# Mutations in a minibinder against a bacterial YHS domain protein

The target is a YHS domain protein from bacteria.

Target sequence: MLTKRQFLIGTATALATAPLAAPALAAEPPVFSDRGAAIRGYDPVAYFTLGEPTEGSDAFTHDWNGVTWRFASDAHRAAFAADPVAYAPQFGGYCAWAVAEGYTASTIPEAWRIVDGKLYMNFSRRVQRRWERDIPGNIARGNANWPQVLA

Starting minibinder: MSPYERFLTEMIADLKQFLRDTQADLRAILRKPKGARSARDKTLAKDERVFIRIYRREIRQAKAERRRVRQQ

Backbone model:
Amino acid sequence: MLTKRQFLIGTATALATAPLAAPALAAEPPVFSDRGAAIRGYDPVAYFTLGEPTEGSDAFTHDWNGVTWRFASDAHRAAFAADPVAYAPQFGGYCAWAVAEGYTASTIPEAWRIVDGKLYMNFSRRVQRRWERDIPGNIARGNANWPQVLA
Amino acid sequence: MSPYERFLTEMIADLKQFLRDTQADLRAILRKPKGARSARDKTLAKDERVFIRIYRREIRQAKAERRRVRQQ
Repeated sequence: MLTKRQFLIGTATALATAPLAAPALAAEPPVFSDRGAAIRGYDPVAYFTLGEPTEGSDAFTHDWNGVTWRFASDAHRAAFAADPVAYAPQFGGYCAWAVAEGYTASTIPEAWRIVDGKLYMNFSRRVQRRWERDIPGNIARGNANWPQVLA
Repeated sequence: MSPYERFLTEMIADLKQFLRDTQADLRAILRKPKGARSARDKTLAKDERVFIRIYRREIRQAKAERRRVRQQ
């Protein structure tokens, strides 16, 4: 005998695992993407393994958190698939300084920093320098605003 | 002027320079007719407006703090 609770849990789980392509009006998507690729198609694992911005390709992809992630190698794709949270940029790949200030903004691949094993990205090198003037404070404010800043 | 007032004055000047540079970047995008602006242009313009808002807020806060310091 199916219960109302079991039906609702199953329905909610299926709906919760199908991310909305774009919220109609107020909400920003949970991951910054450009033409359907997370973080402009750059490989998030490569920031950790190579220490530089590295373009992904359509040959190595993984869907996670409502978007397609691209990788420079199958090894990087496999590492991300095994533990996406370990490699995905903080704040969905939105500008870390904008999030600290209560906004969302896009990022560029070249404006990045790893702090305590976590990847942060910024809108530009100029904005990156502003963020770097108080890294602990900006991370704390960003954490306080995330994910509510998406609304 | 006190060292703290000098710091605030220099910070305001730096923020104003960032604001001018950001406004110039936005103007460069907006020189294009609306029909000639790419999706990337529209995203960049939105983002530049976000940073203009942030810089203006920071300048206002720094000026208010400097006014408070000058009255002491």

All structures and binding outcomes here are computed predictions, not measurements.

## Mutant 1: D25Q

D25Q is computed to be unfavorable relative to the starting design. Binder D25, on helix 1, forms a salt bridge with target R126. Glutamine can still hydrogen bond but has no charge, and the mutant cannot be placed reliably on the target. The lost attraction to R126 is a plausible cause. The starting sequence remains the working design.

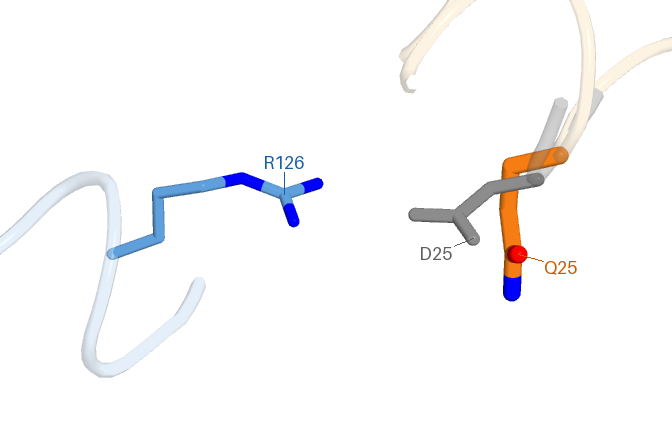
D25Q near target R126, with the mutant laid onto the earlier pose, the old side chain in gray, the new one in orange and the target in blue. These views use one predicted model apiece and draw its polar contacts as dashes; some don't hold up in repeat predictions, and the text doesn't count them.

## Mutant 2: D25A

Alanine at the same position, D25A, is also computed to be unfavorable. Alanine suits a helix, but its methyl group cannot replace the salt bridge to target R126, and the binding mode is again uncertain. The two neutral replacements suggest that the charge matters in this background, and D25 stays.

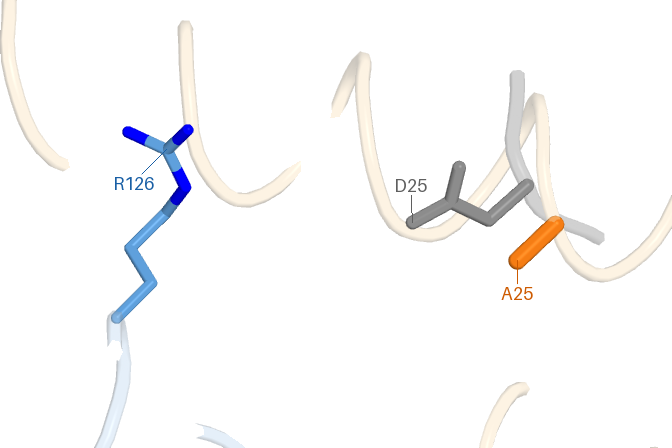
D25A beside target R126.

## Mutant 3: D21E+D25Y

The computed effect of D21E+D25Y is unfavorable. Binder D21, a helical turn from D25, only grazes target R126. Glutamate lengthens that acid, while tyrosine puts a neutral ring in place of the D25 salt bridge. No dependable complex emerges. Losing D25 could be enough to explain this, so the effect of D21E alone is unknown. Neither mutation is kept.

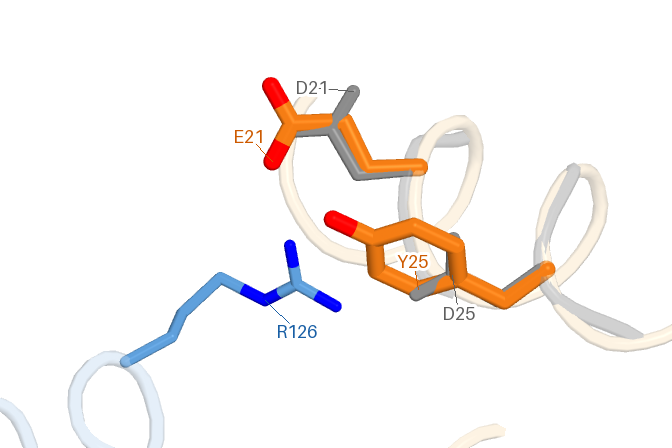
D21E+D25Y near target R126, with the mutant superimposed on the earlier pose.

## Mutant 4: F51E

F51E, on binder helix 2, is computed to be unfavorable and is dropped. The F51 ring nestles among target C95, W97, A98, A105, F123 and V127, a largely nonpolar pocket. The mutant has no trustworthy placement, probably because a carboxylate entering this pocket would shed its water without finding a positive partner.

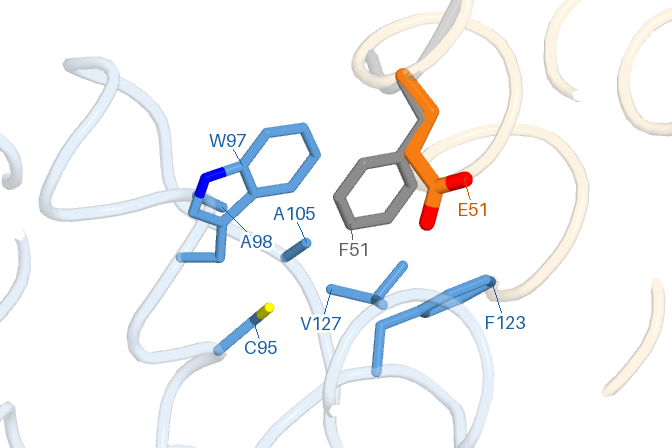
F51E overlaid on the earlier pose, among target C95, W97, A98, A105, F123 and V127.

## Mutant 5: F51V

With F51V, the prediction is unfavorable as well. Valine is nonpolar, but it is short and branches next to the backbone, so it is unlikely to span the pocket from target W97 to F123. The docking becomes uncertain. Hydrophobicity alone appears insufficient here without the size and shape of the ring, and F51 is retained.

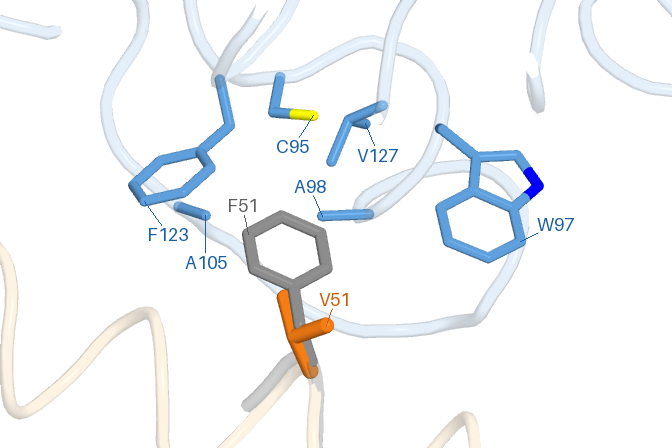
F51V laid onto the earlier pose, with target C95, W97, A98, A105, F123 and V127.

## Mutant 6: I54F

I54F is computed to be unfavorable. Binder I54 sits a turn beyond F51 and rests against target W97, E101 and Y103. Phenylalanine might seem a natural partner for the aromatic residues there, yet the mutant settles into no clear binding mode. The space may suit the shape of isoleucine better than a broad, rigid ring. The working design keeps I54.

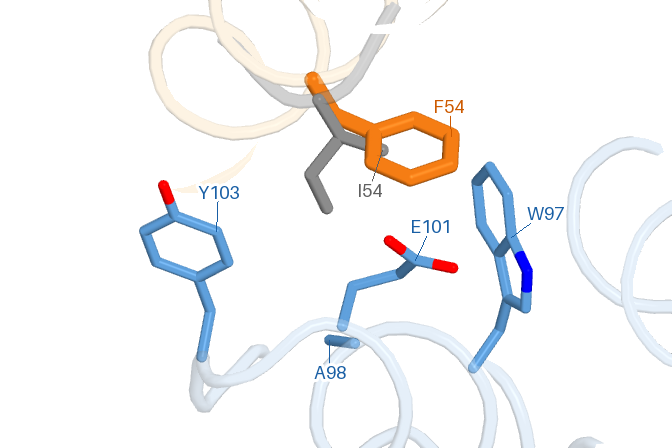
I54F superimposed on the earlier pose, beside target W97, A98, E101 and Y103.

## Mutant 7: T43K

The calculation finds T43K unfavorable, and it is not carried forward. Binder T43, on helix 2, makes only glancing contact with target S106, so there is little to lose directly, but the lysine mutant cannot be positioned with confidence. Binder R40 already lies close to target R40, and another positive charge in this area may add to the repulsion.

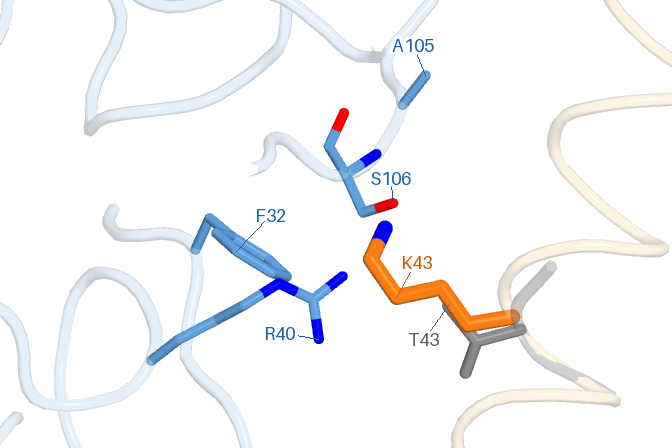
T43K overlaid on the earlier pose, with target F32, R40, A105 and S106.

## Mutant 8: F18D

F18D is computed to be strongly favorable. On binder helix 1, F18 lies against target R126 and R130 without balancing their charge. Aspartate keeps the contact with R126 and forms a salt bridge with R130. The surroundings also adjust: binder D14 gains a salt bridge to R130, while binder E58 loses its own bridge to R130 and its contact with target W97.

A cluster of acids on helix 1 appears to complement this arginine-rich target helix much better than a phenyl ring does. F18D enters the working design.

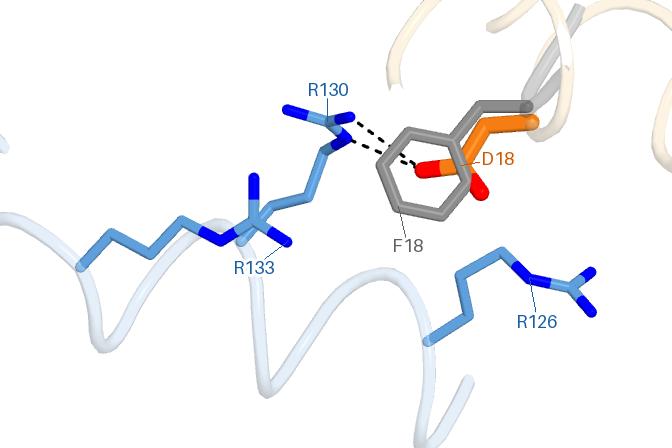
F18D with target R126, R130 and R133.

## Mutant 9: D47F

Against the updated working design, D47F is computed to be strongly unfavorable. Binder D47, on helix 2, contacts target A105 and F123 and hydrogen bonds to both the backbone and the side chain of S106. Phenylalanine cannot make these bonds and needs more room, and the mutant has no reliable bound arrangement. D47 probably anchors the helix to this target loop, and it stays.

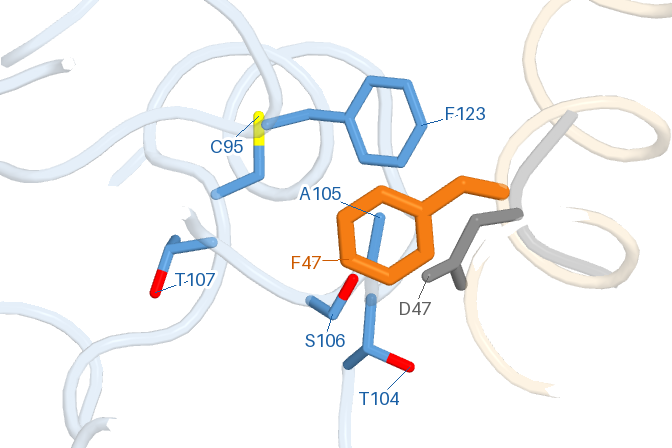
D47F laid onto the earlier pose, with target C95, T104, A105, S106, T107 and F123.

## Mutant 10: D14E+V50L

The prediction for D14E+V50L is strongly unfavorable. Binder D14 bridges to target R130 and R133, whereas E14 pairs only with R133. On helix 2, L50 leans on target Y103 as V50 does. Elsewhere, binder F51 loses contact with target C95, binder R53 leaves Y103, and binder R57 loses its hydrogen bond to the target E101 backbone. The R40 residues of the two chains come into contact.

Each mutation adds just one methylene group, yet together they seem to shift how the binder sits. Their separate effects are unresolved, and both are discarded.

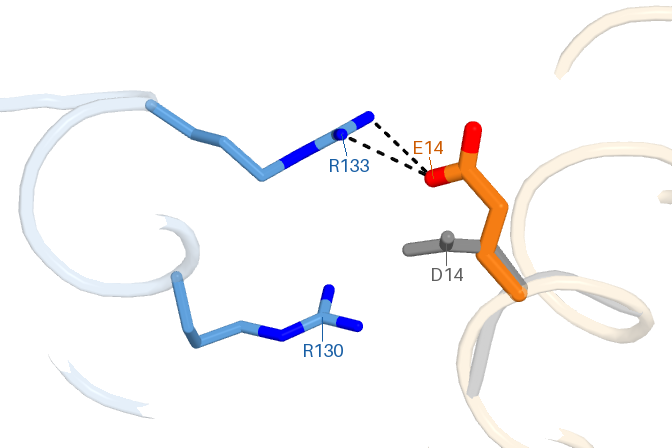
D14E with target R130 and R133, the earlier binder laid onto the new pose.

## Mutant 11: D18E

D18E is computed to be unfavorable. Glutamate preserves the contact with target R126 and the bridge to R130, and even adds a salt bridge to R126. However, binder L15 no longer rests against R130. The shorter aspartate may allow a closer fit around that arginine, which would outweigh an extra ion pair made by a more flexible side chain. D18 is retained.

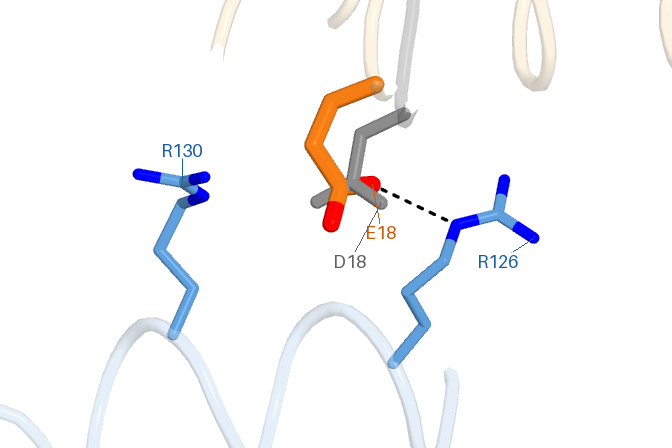
D18E beside target R126 and R130.

## Mutant 12: Y55W

Y55W comes out as strongly unfavorable in the calculation. Binder Y55, on helix 2, lies against target W97, and tryptophan keeps that contact while also reaching R130. These contacts do not explain so large a penalty. One possibility is that the bulkier indole fits poorly beside R130, where the helix 1 acids converge. Y55 stays.

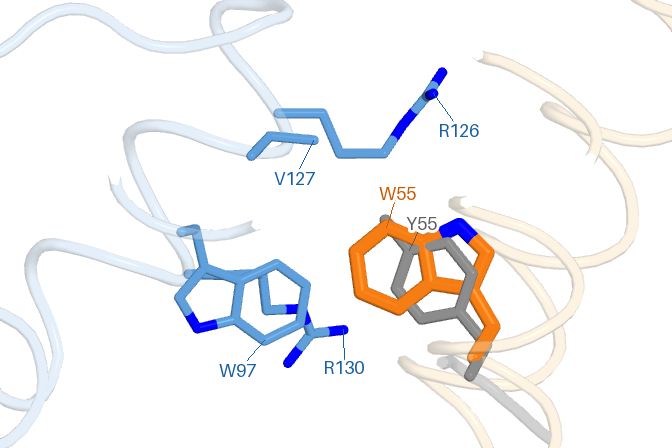
Y55W with target W97, R126, V127 and R130.

## Mutant 13: I54L

I54L is computed to be unfavorable and is set aside. Leucine touches the same target residues as isoleucine: W97, E101 and Y103. Nearby, binder R53 gains a hydrogen bond to Y103, but binder R57 loses its bond to the E101 backbone. Taken with I54F, this suggests that the site is sensitive to side-chain shape, since even an isomer of isoleucine does less well.

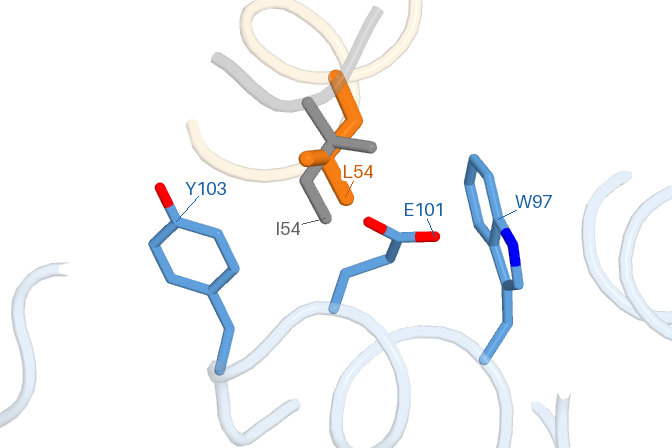
I54L among target W97, E101 and Y103.

## Mutant 14: E48Y

The computed effect of E48Y is strongly favorable. Position 48 on binder helix 2 contacts target F123 both before and after the mutation. Tyrosine offers that nonpolar ring a broad aromatic surface in place of a charged side chain, which likely improves packing and lowers the cost of excluding water. Binder D14 also gains a backbone hydrogen bond with target R130. E48Y joins F18D in the working design.

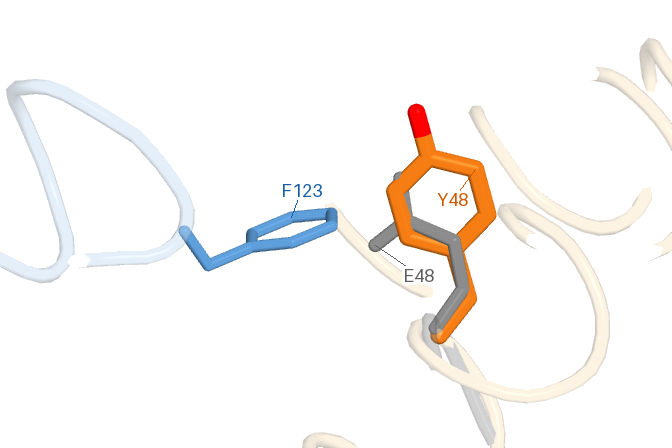
E48Y next to target F123.

## Mutant 15: D18F

D18F, which restores the starting residue, is computed to be strongly unfavorable. Phenylalanine still touches target R126, but the salt bridge to R130 disappears. Binder D14 loses its salt bridge and backbone hydrogen bond to R130, and binder L15 loses contact with it too. A renewed bridge from binder E58 to R130 does not compensate. Even with Y48 present, D18 appears to organize helix 1 around this arginine, and it is kept.

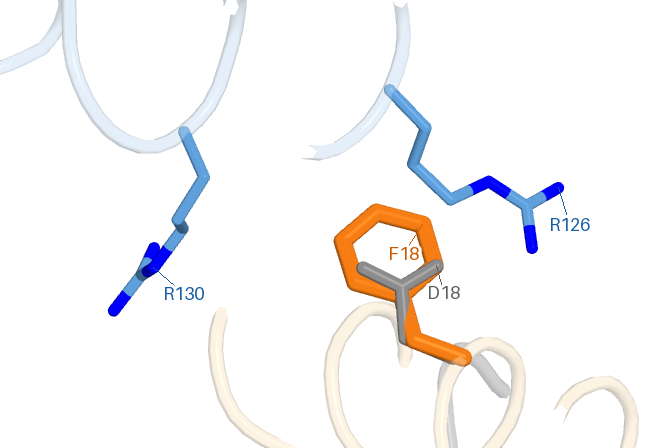
D18F with target R126 and R130.

## Mutant 16: K46R+E58L

K46R+E58L, both on binder helix 2, is computed to be favorable. R46 preserves the hydrogen bonds that lysine makes to the backbone and side chain of target T104, and adds a salt bridge to target E28. L58 removes a negative charge close to target E101 and brings a nonpolar surface against W97. Binder D14 gives up its backbone hydrogen bond with target R130.

The new ion pair, the relieved repulsion and the added packing could each help, but neither mutation is tested alone. Both pass into the working design.

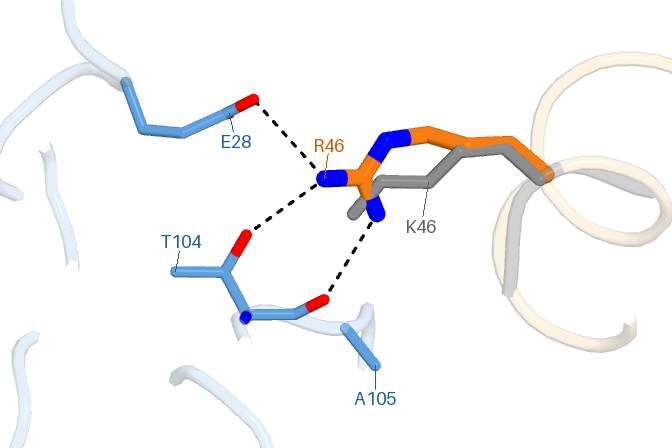
K46R with target E28, T104 and A105.

## Mutant 17: T43H

T43H is computed to be roughly neutral. Threonine only brushes target S106, and histidine makes no persistent contact with the target. Binder M11 and A62 pick up contacts with F7 near the target's N terminus, with no evident benefit. Position 43 seems peripheral, although the lysine result in the starting background cautions against treating it as freely variable. T43 remains.

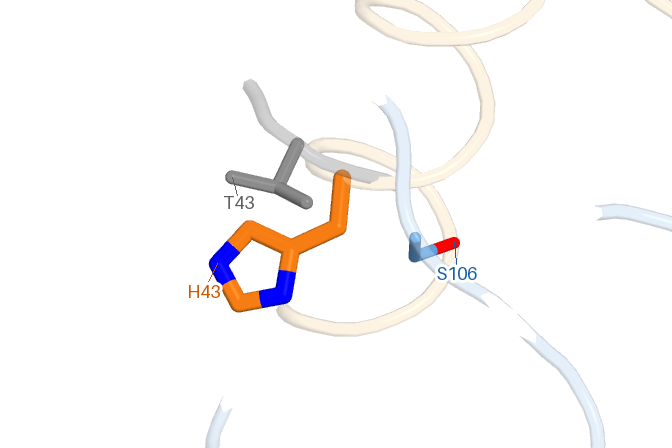
T43H near target S106.

## Mutant 18: R53F

The prediction for R53F is essentially unchanged from the working design. Arginine and phenylalanine at this helix 2 position both lie against target Y103. Each has a flat group that can cover a tyrosine ring, so surface contact may matter more here than charge. R53 is left in place.

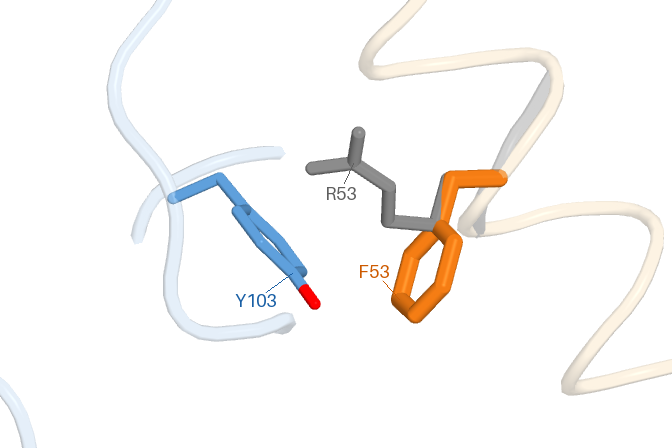
R53F beside target Y103, the earlier binder laid onto the new pose.

## The final design

The best design of the series is F18D+K46R+E48Y+E58L. It is computed to be far more favorable than the start, and its interface is predicted with confidence.

Final sequence: MSPYERFLTEMIADLKQDLRDTQADLRAILRKPKGARSARDKTLARDYRVFIRIYRRLIRQAKAERRRVRQQ

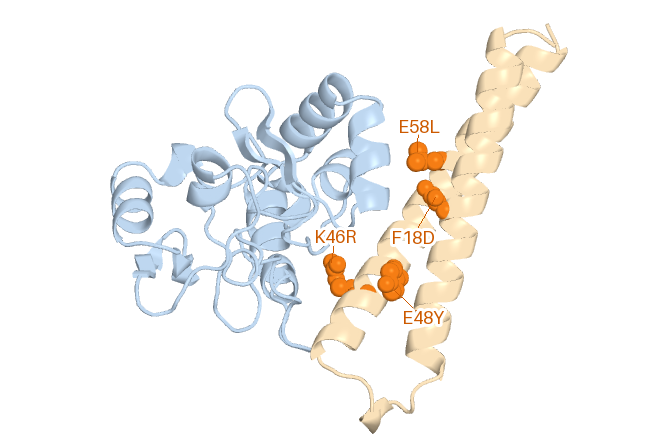
The whole final complex, with the target in pale blue, the binder in pale orange and the side chains that differ from the start as orange spheres.

## What this target wants from a binder

The predictions favor a closely fitted nonpolar core on binder helix 2. F51 fills the pocket lined by target C95, W97, A98, A105, F123 and V127, and I54 fits against W97, E101 and Y103. Binder L44 and Y48 cover target F123, with tyrosine much preferred to glutamate at 48. Binder Y55 and L58 meet target W97, while V50 and R53 cover Y103. Phenylalanine serves about equally well at 53.

Around that core, the favored designs have polar anchors. Binder D47 hydrogen bonds to target S106, binder R57 pairs with E101, and binder R46 reaches T104 and E28. The support for R46 and L58 applies only to the pair.

On helix 1, the predictions favor short acids facing target R126, R130 and R133. Aspartate at 18 has the clearest support, with D14 and the nonpolar L15 also engaging R130. D25 matters in the starting background, although D21 supplies the salt bridge to R126 in the final model.

The predictions disfavor a charged or small residue at binder position 51, phenylalanine at 18 or 47, and lysine at 43 near target R40. They also warn against assuming that similar side chains are interchangeable: D18E, I54L, Y55W and D14E+V50L all preserve chemical character and some add contacts, yet each is expected to weaken binding.